The target here is a thiol:disulfide interchange protein from Pseudomonadota, and the sequence shown may be only one domain of it. Proteins of this family exchange disulfide bonds through a Cys-X-X-Cys motif, here Cys66 to Cys69.

Target sequence: MRFLIIFIFLTTNVIANDLSEIKNVVIHKEPKLYDNVIFLDKKDKRINLNEFNGNLILLNFWATWCEPCKEEMPSLDRLQINKDLSNLKIFLINISKESINKIDSFFDDLNIKNLEPYFDAPTTLAKTFGLRGVPTSILIDKDGNEFARIIGSIDFDDENFIGWLKAYN

The site lies beside that motif. It combines the target's Trp65 and Pro68, the loop from Leu131 to Pro135, and strand residues such as Val26, Arg149 and Ile151. It is partly greasy and partly basic, with Arg132 and Arg149 supplying much of the positive charge.

The binder is a 73-residue minibinder. In the starting model, its second strand pairs with target Val134 through Ala33, while Phe32 lies beside it on Gly133 and Ile151. Helix 3 brings Glu57 and Glu61 to the target's arginines.

Starting binder: MTFEERLKKFKSELKYYYKKNGGYIQAKFNGFAFPFFGEDDDFDEFDEAFEDITEDEFEIELKALQAFIKENQ

A model of the two together, with the target as the first chain:
């Protein structure tokens, strides 16, 4: 009886944050800090990521030629307006030198309503974050530390993922 | 094999398939695409991209390459 009670208490905390069904999430043992993370909006305005300290941040690196990026993006659009993640800010960062018209058509075809395109041009953040492919999503906590990354596509409607992410909201 | 030996083998296989397929590899499993790492035979930028790869990242990316190879046998 006593050991079972102690065991249940410990396992419920572990089980509540279990992502074992989503194999392509890497949770860092130690948070990673990056200085001077800068990208561009559609108007070539420089955005410094530290302007968003205090938010839960998801940086999604993508391109229009990337079919798995296209497949997951509608779920990212829905995630941005999830009421349980009111502190979440998603940045869709294009890694190619693609035209604004091509990107606008891509967003229209997918009916993206809640997200804006951003740009890593010239390609700097791909080297900063050590990106080897797309899609890659970088998760940054309210203190500006990367605590996890997602290598490849997932369904961002997944209830276990959302439940885990809420702890960082 | 050690992690370093496995990584070296993986990098060699990735370079081979990259050149064979015109600089683009996309696996259907895990939905991960490897972008072009350079315009010519200079792979210095390629090696830089792997300097800080973790074992957890490596296992995911290895599975993506293995899936691509299997899909294109």
């Amino acid at each position: 009886m006593r050991f079972l009670i102690i065991f249940i208490f410990l396992t419920t905390n572990v089980i509540a944050n279990d992502l074992s069904e989503i194999k392509n999430v890497v949770i860092h043992k130690e948070p990673k800090l990056y200085d001077n993370v800068i990208f561009l909006d559609k108007k070539d305005k420089r955005i410094n990521l530290n302007e968003f300290n205090g938010n839960l941040i998801l940086l999604n690196f993508w391109a229009t030629w990337c079919e798995p990026c296209k497949e997951e993006m509608p779920s990212l659009d829905r995630l941005q307006i999830n009421k349980d993640l009111s502190n979440l800010k998603i940045f869709l960062i294009n890694i190619s030198k693609e035209s604004i018209n091509k990107i606008d058509s891509f967003f229209d075809d997918l009916n993206i309503k809640n997200l804006e395109p951003y740009f890593d041009a010239p390609t700097t953040l791909a080297k900063t974050f050590g990106l080897r492919g797309v899609p890659t999503s970088i998760l940054i906590d309210k203190d500006g530390n990367e605590f996890a990354r997602i290598i490849g596509s997932i369904d961002f409607d997944d209830e276990n993922f959302i439940g885990w992410l809420k702890a960082y909201n | 094999m050690t992690f370093e030996e496995r990584l070296k083998k993986f990098k060699s296989e990735l370079k081979y398939y990259y050149k064979k397929n015109g600089g683009y590899i996309q696996a259907k499993f895990n939905g991960f695409a490897f972008p072009f790492f350079g315009e010519d035979d200079d792979f210095d930028e390629f090696d830089e991209a792997f300097e800080d790869i973790t074992e957890d990242e490596f296992e995911i990316e290895l599975k993506a390459l293995q899936a691509f190879i299997k899909e294109n046998q």

Every structure and every verdict on binding below is computed; nothing has been measured. Each round is compared with the running best.

Round one is Gln26His. Gln26, on the binder's first strand, rests against target Pro68. When introduced into this binder, Gln26His is predicted to have no real effect on binding, and the running best stays as it is. His26 sits on the same Pro68, and binder Phe37 also reaches Ile95. Two polar side chains making the same contact may explain the tie.

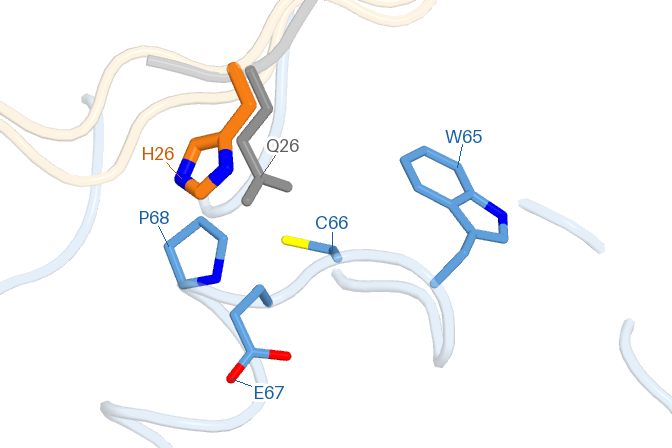
Gln26His near target Trp65, Glu67 and Pro68, with the old side chain in gray, the new one in orange and the target's residues in blue. Throughout, dashed lines are the polar contacts of just the one model drawn; the description keeps to bonds found in a majority of the models.

Round two is Phe32Tyr. Phe32, on strand 2, lies against target Gly133, Val134, Ile151 and Gly152. Assessed Phe32Tyr; the binder is predicted to outperform the running best, and the mutation is carried forward. Tyr32 keeps those contacts and adds a hydrogen bond to the backbone of Gly133. That extra polar contact, made without giving up the ring, is a likely reason.

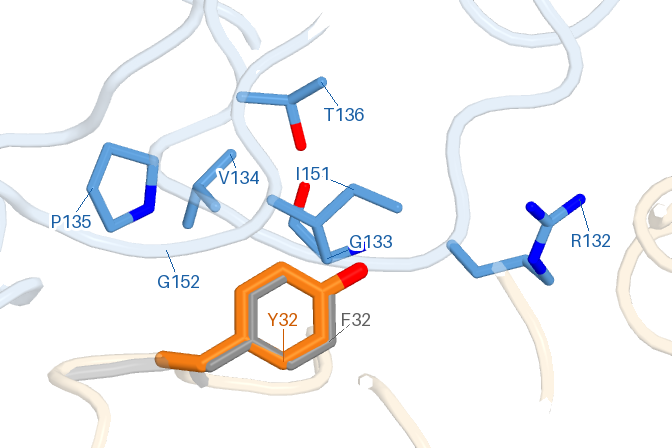
Phe32Tyr beside target Gly133, Val134, Ile151 and Gly152.

Round three is Phe34Glu + Ala49Glu. Phe34, on strand 2, makes only slight contact with target Arg132 and Gly133; Ala49, on helix 2, gives a backbone hydrogen bond to Arg132. Binder with Phe34Glu + Ala49Glu — a far weaker predicted hit than the running best, so neither is kept. The model can't place this variant reliably, so its contacts explain little. Putting charge where Phe34 and Ala49 had none may be costly, but the two mutations aren't separated.

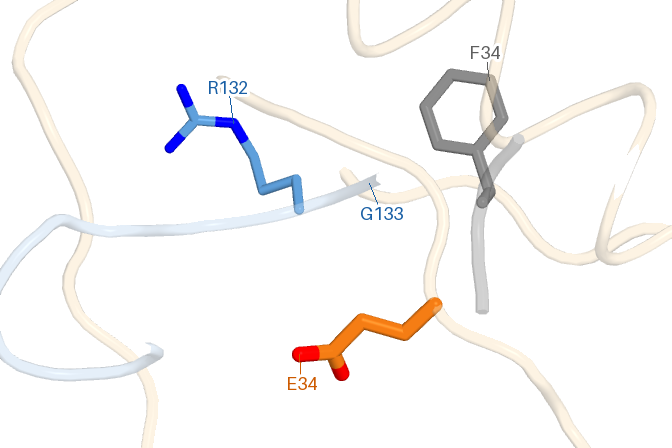
Phe34Glu near target Arg132 and Gly133, with the variant laid onto the earlier design's pose.

Round four is Glu45His + Ile53Leu. Glu45, on helix 2, has no lasting contact with the target; Ile53, in the loop before helix 3, rests on Arg132. In this binder, Glu45His + Ile53Leu is predicted to reduce binding, and the running best stands. His45 now touches target Lys127 and Leu53 still meets Arg132, but Pro35 loses Trp65 and Glu57 loses its packing on Arg149. Those losses may outweigh the new contact; which mutation causes them is unclear.

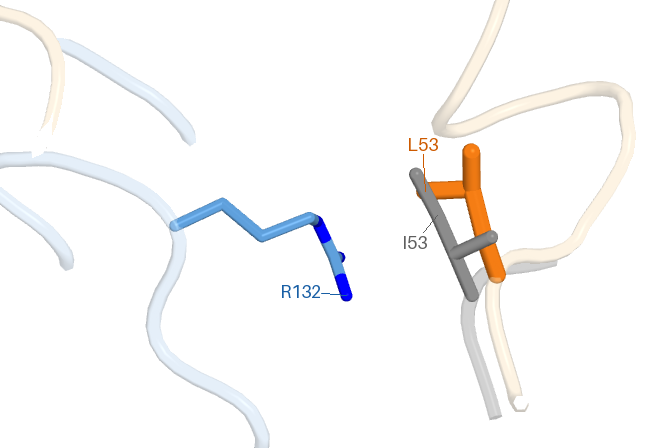
Ile53Leu at target Arg132.

Round five is Phe50Lys + Glu57Lys. Phe50, on helix 2, packs against target Arg132. Glu57, on helix 3, forms salt bridges with Arg132 and Arg149 and also touches Val26 and Ile151. If the binder is given Phe50Lys + Glu57Lys, it will likely bind the target far worse, and both are dropped. No trustworthy pose comes back. Lysines facing arginines probably repel them, though the share of each mutation is unknown.

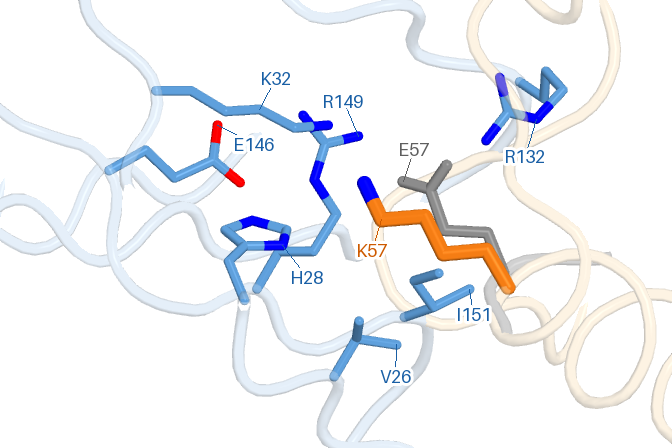
Glu57Lys near target Arg132, Arg149 and Ile151, with the variant laid onto the earlier design's pose.

Round six is Phe50Tyr + Asp56Glu. Phe50 is again the residue on target Arg132, and Asp56, on helix 3, sits against Val26. Phe50Tyr + Asp56Glu is predicted to improve binding, and both mutations join the running best. Tyr50 and Glu56 keep the old contacts, while Glu57 loses its packing on Arg149 but not its salt bridges. The contacts don't explain the gain, nor say which mutation brings it.

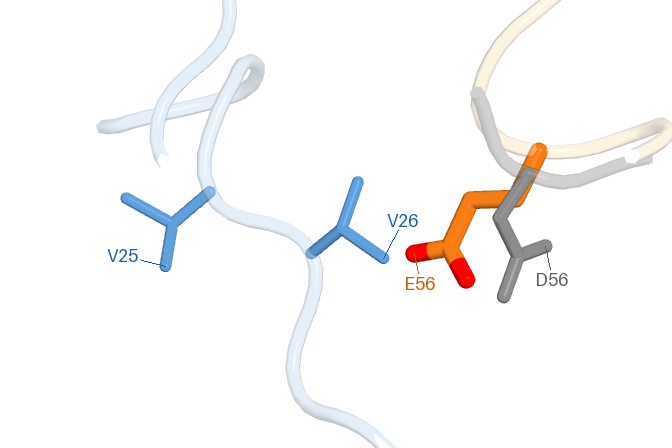
Asp56Glu beside target Val25 and Val26.

Round seven is Tyr32Asn + Glu48Gln. Tyr32 covers target Gly133, Val134, Ile151 and Gly152 and bonds to the Gly133 backbone; Glu48, on helix 2, just grazes Lys127. When introduced into this binder, Tyr32Asn + Glu48Gln is predicted to impair binding severely, and the running best is unchanged. Asn32 only skims the surface, without the hydrogen bond, and Gln48 has no steady contact. Gln26 does touch Pro68 again. Losing the large ring is a plausible cause, but the mutations came together.

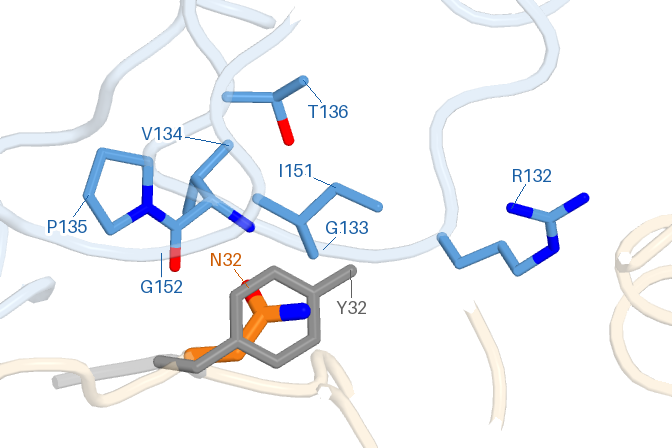
Tyr32Asn near target Gly133, Val134 and Ile151.

Round eight is Ile60Phe. Ile60, on helix 3, packs against target Asn24 and Ile151. Assessed Ile60Phe; the binder is predicted to underperform the running best by a wide margin, and Ile60 stays. Phe60 keeps both neighbors and adds Gly152, so the contacts alone don't explain the fall. The bulkier ring may simply fit poorly.

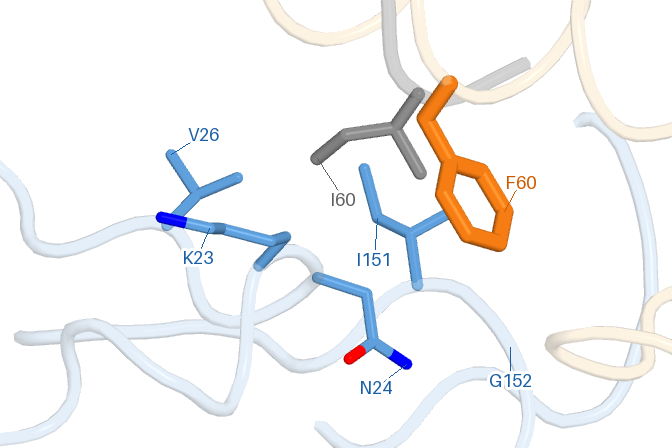
Ile60Phe near target Asn24, Ile151 and Gly152.

Round nine is Tyr32Phe + Glu57Leu. Tyr32 has its ring contacts and its bond to the Gly133 backbone; Glu57 has its salt bridges to target Arg132 and Arg149. Binder with Tyr32Phe + Glu57Leu — a far weaker predicted hit than the running best, so neither is kept. Phe32 loses the hydrogen bond and Val134. Leu57 touches Val26 and Ile151, but the salt bridges are gone. An uncharged leucine can't answer the arginines, which probably matters, though Phe32 may contribute.

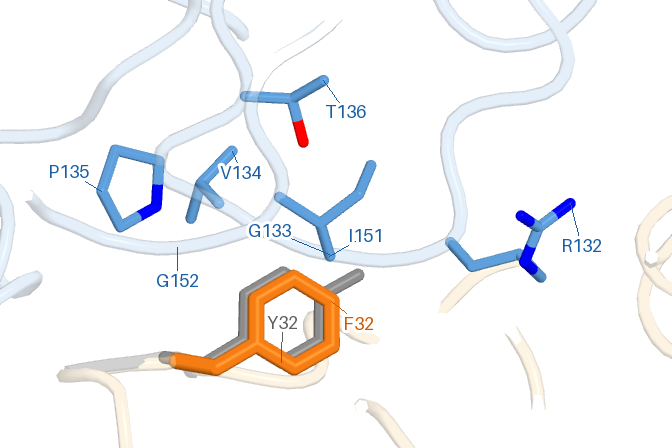
Tyr32Phe beside target Gly133, Val134, Ile151 and Gly152.

Round ten is Ala33Ser + Phe37Ile. Ala33, on strand 2, pairs backbone to backbone with target Val134; Phe37, in the loop after it, packs on Arg132. In this binder, Ala33Ser + Phe37Ile is predicted to boost binding, and both are carried forward. Ser33 keeps the pairing, while Ile37 has no steady contact. Elsewhere, Asn30 gains Asn24 and a backbone bond with Ser153, and Phe36 reaches Ile95, though Pro35 loses Gly133. These gains may explain the result, but can't be assigned to either mutation.

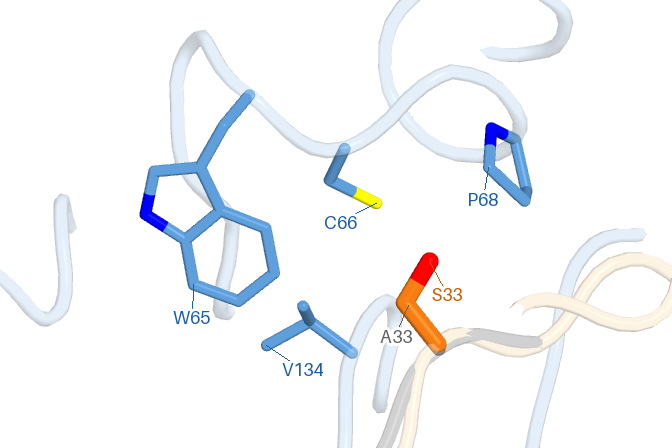
Ala33Ser near target Val134 and Pro68.

Round eleven is Tyr50Asp + Ile53Tyr. Both old residues pack against target Arg132. If the binder is given Tyr50Asp + Ile53Tyr, it will likely bind the target far worse, and the running best stays. Neither new residue holds a steady contact. Tyr24 and Gln26 lose their hydrogen bonds to the backbones of Trp65 and Glu67, and Phe36 loses its backbone pairing with Arg132. Asp50 has a suitable charge for Arg132 but is much smaller than tyrosine, which may be part of the problem.

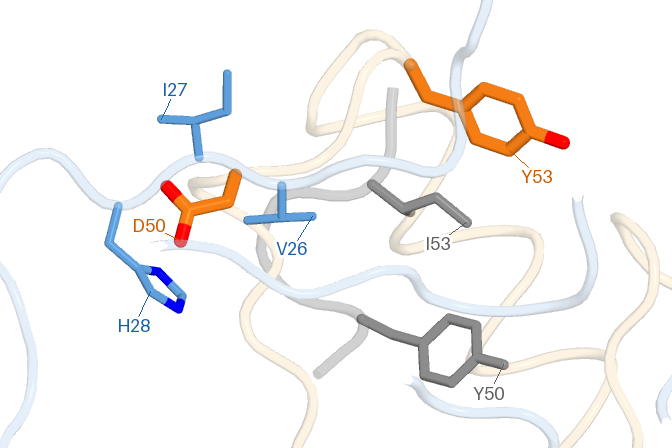
Tyr50Asp + Ile53Tyr near target Val26, Ile27 and His28, with the old binder laid onto the new pose.

Round twelve is Pro35Val + Phe43Leu. Pro35, in the loop after strand 2, only brushes target Arg132; Phe43, on helix 2, has no steady contact. Pro35Val + Phe43Leu is predicted to weaken binding, and neither is kept. Val35 gains Trp65, Gly133 and a backbone bond with Arg132, yet Gln26 loses Glu67, Gly31 loses a bond to Ser153 and Phe36 loses Ile95. The local gain probably costs more elsewhere.

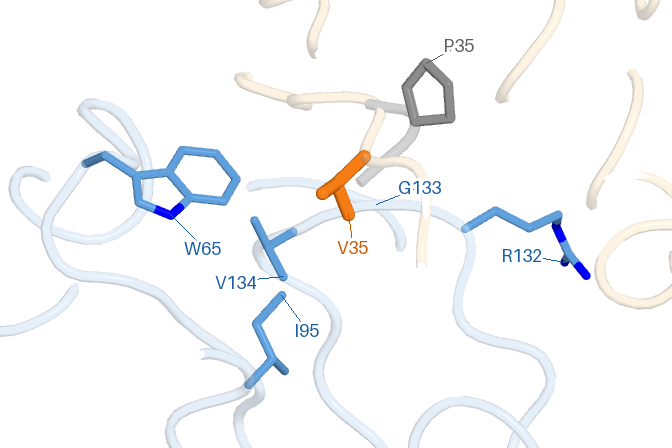
Pro35Val, from the pair with Phe43Leu, near target Trp65, Arg132 and Gly133.

Round thirteen is Pro35Val + Glu39Pro. Pro35 is as before, and Glu39, further along the loop, has no steady contact with the target. When introduced into this binder, Pro35Val + Glu39Pro is predicted to impair binding, and the running best stands. Val35 makes the same new contacts, and Ile37 reaches Ala126. Tyr24 loses its bond to the Trp65 backbone, however, and Phe36 lets go of Ile95 and Ala126, which may tip the balance.

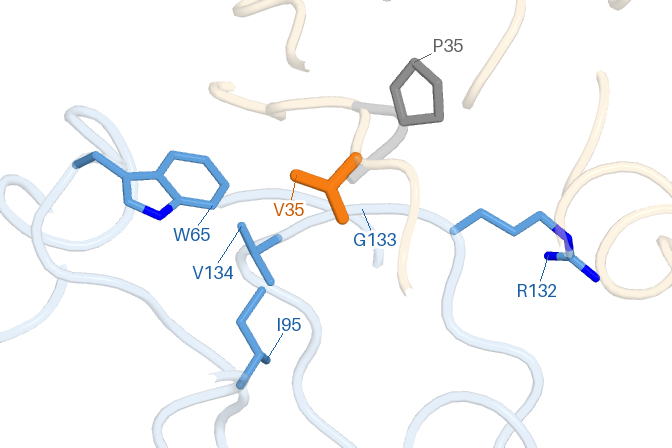
Pro35Val, from the pair with Glu39Pro, near target Trp65, Arg132 and Gly133.

Round fourteen is Tyr32Asn alone, at the ring that covers target Gly133, Val134, Ile151 and Gly152. Assessed Tyr32Asn; the binder is predicted to underperform the running best by a wide margin, and Tyr32 stays. Asn32 bonds with Asn24 but loses the old contacts. Lys28 gains a salt bridge with Glu71, while Gln26 loses Glu67 and Asn30 loses Asn24 and Ser153. With no partner mutation, the fall belongs to asparagine, probably because it is too small to replace the ring.

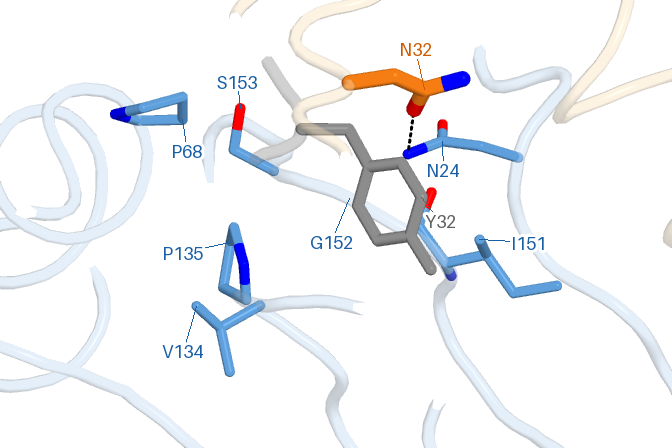
Tyr32Asn near target Asn24, Val134, Ile151 and Gly152.

Round fifteen is Phe36Val + Asp52Val. Phe36, in the loop after strand 2, reaches target Ile95, Ala126, Leu131, Arg132, Gly133 and Val134, and pairs with Arg132 through its backbone. Asp52 just grazes Arg132. Binder with Phe36Val + Asp52Val — a far weaker predicted hit than the running best, so both are dropped. The pose is too uncertain to read. Valine is much smaller than phenylalanine and probably leaves part of this surface uncovered, but Asp52Val may also contribute.

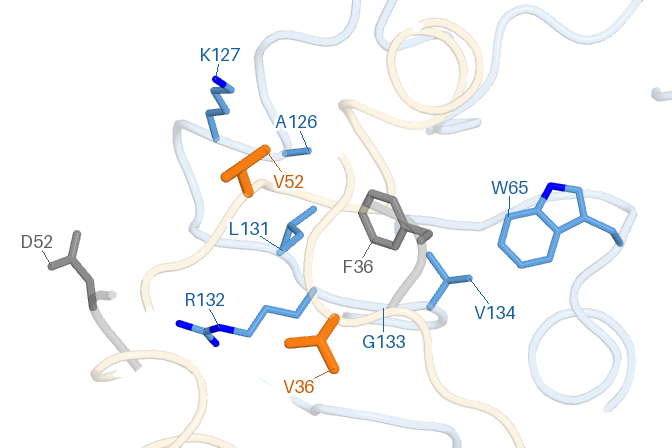
Phe36Val + Asp52Val near target Ala126, Leu131, Arg132 and Val134, with the variant laid onto the earlier design's pose.

Round sixteen is Pro35Val alone, again replacing a proline that only brushes target Arg132. In this binder, Pro35Val is predicted to reduce binding, and Pro35 stays. Val35 touches Trp65, Ile95, Gly133 and Val134 and bonds with the Arg132 backbone. Tyr24 loses its bond to the Trp65 backbone, and Phe36 loses Ile95 and Ala126. The single mutation is enough to do harm, perhaps by displacing those neighbors.

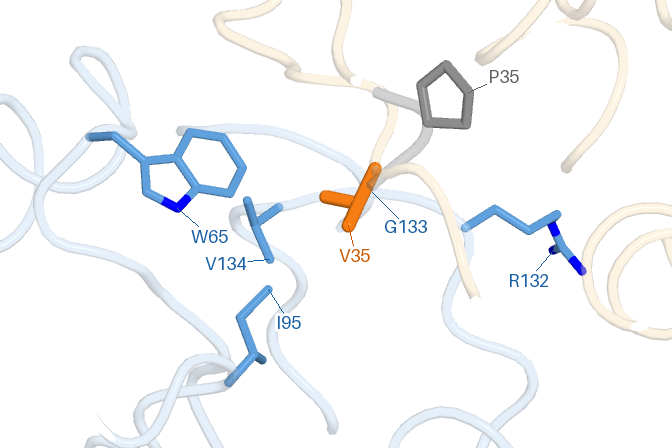
Pro35Val alone, near target Trp65, Ile95, Gly133 and Val134.

The overall best is therefore the design from round ten, carrying Phe32Tyr, Ala33Ser, Phe37Ile, Phe50Tyr and Asp56Glu. It is predicted to bind far better than the start.

Final binder: MTFEERLKKFKSELKYYYKKNGGYIQAKFNGYSFPFIGEDDDFDEFDEAYEDITEEEFEIELKALQAFIKENQ

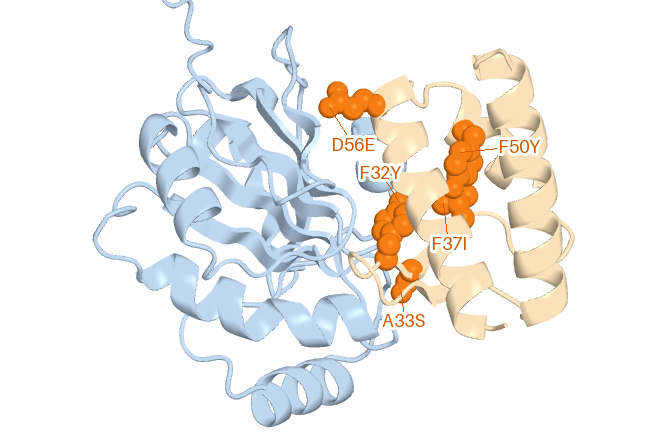
The whole final complex, with the target in pale blue, the binder in pale orange and the side chains that differ from the start as orange spheres.

For this target, the predictions favor a binder with a broad aromatic core, acids facing the arginines and an undisturbed strand pairing. Position 32 is the clearest case: it wants a large ring with a polar group. Tyrosine beats phenylalanine, and asparagine is far worse even alone. Phe36 covers the most varied patch, and the one smaller replacement does badly, though alongside another mutation.

Glu57 should stay acidic against Arg132 and Arg149. Lysine and leucine both accompany large losses there, each with a partner mutation. Glu61 makes a similar salt bridge with Arg132 but is never tested. At position 50, an aromatic residue suits Arg132; lysine and aspartate appear only in much weaker pairs.

Ile60 should stay, since phenylalanine alone is far worse despite keeping its contacts. Pro35 should stay too, because valine lowers the prediction with or without a partner. Position 26 is more forgiving, at least in the starting design, where histidine does as well as glutamine. Asn30, Gly31 and Ser33 hold the target's edge through their backbones, so their neighbors need care.

What to avoid is positive charge facing the arginines, small side chains in place of the key rings, and extra bulk at position 60. A new contact is no guarantee of a better prediction: Val35 gains several while its neighbors lose theirs.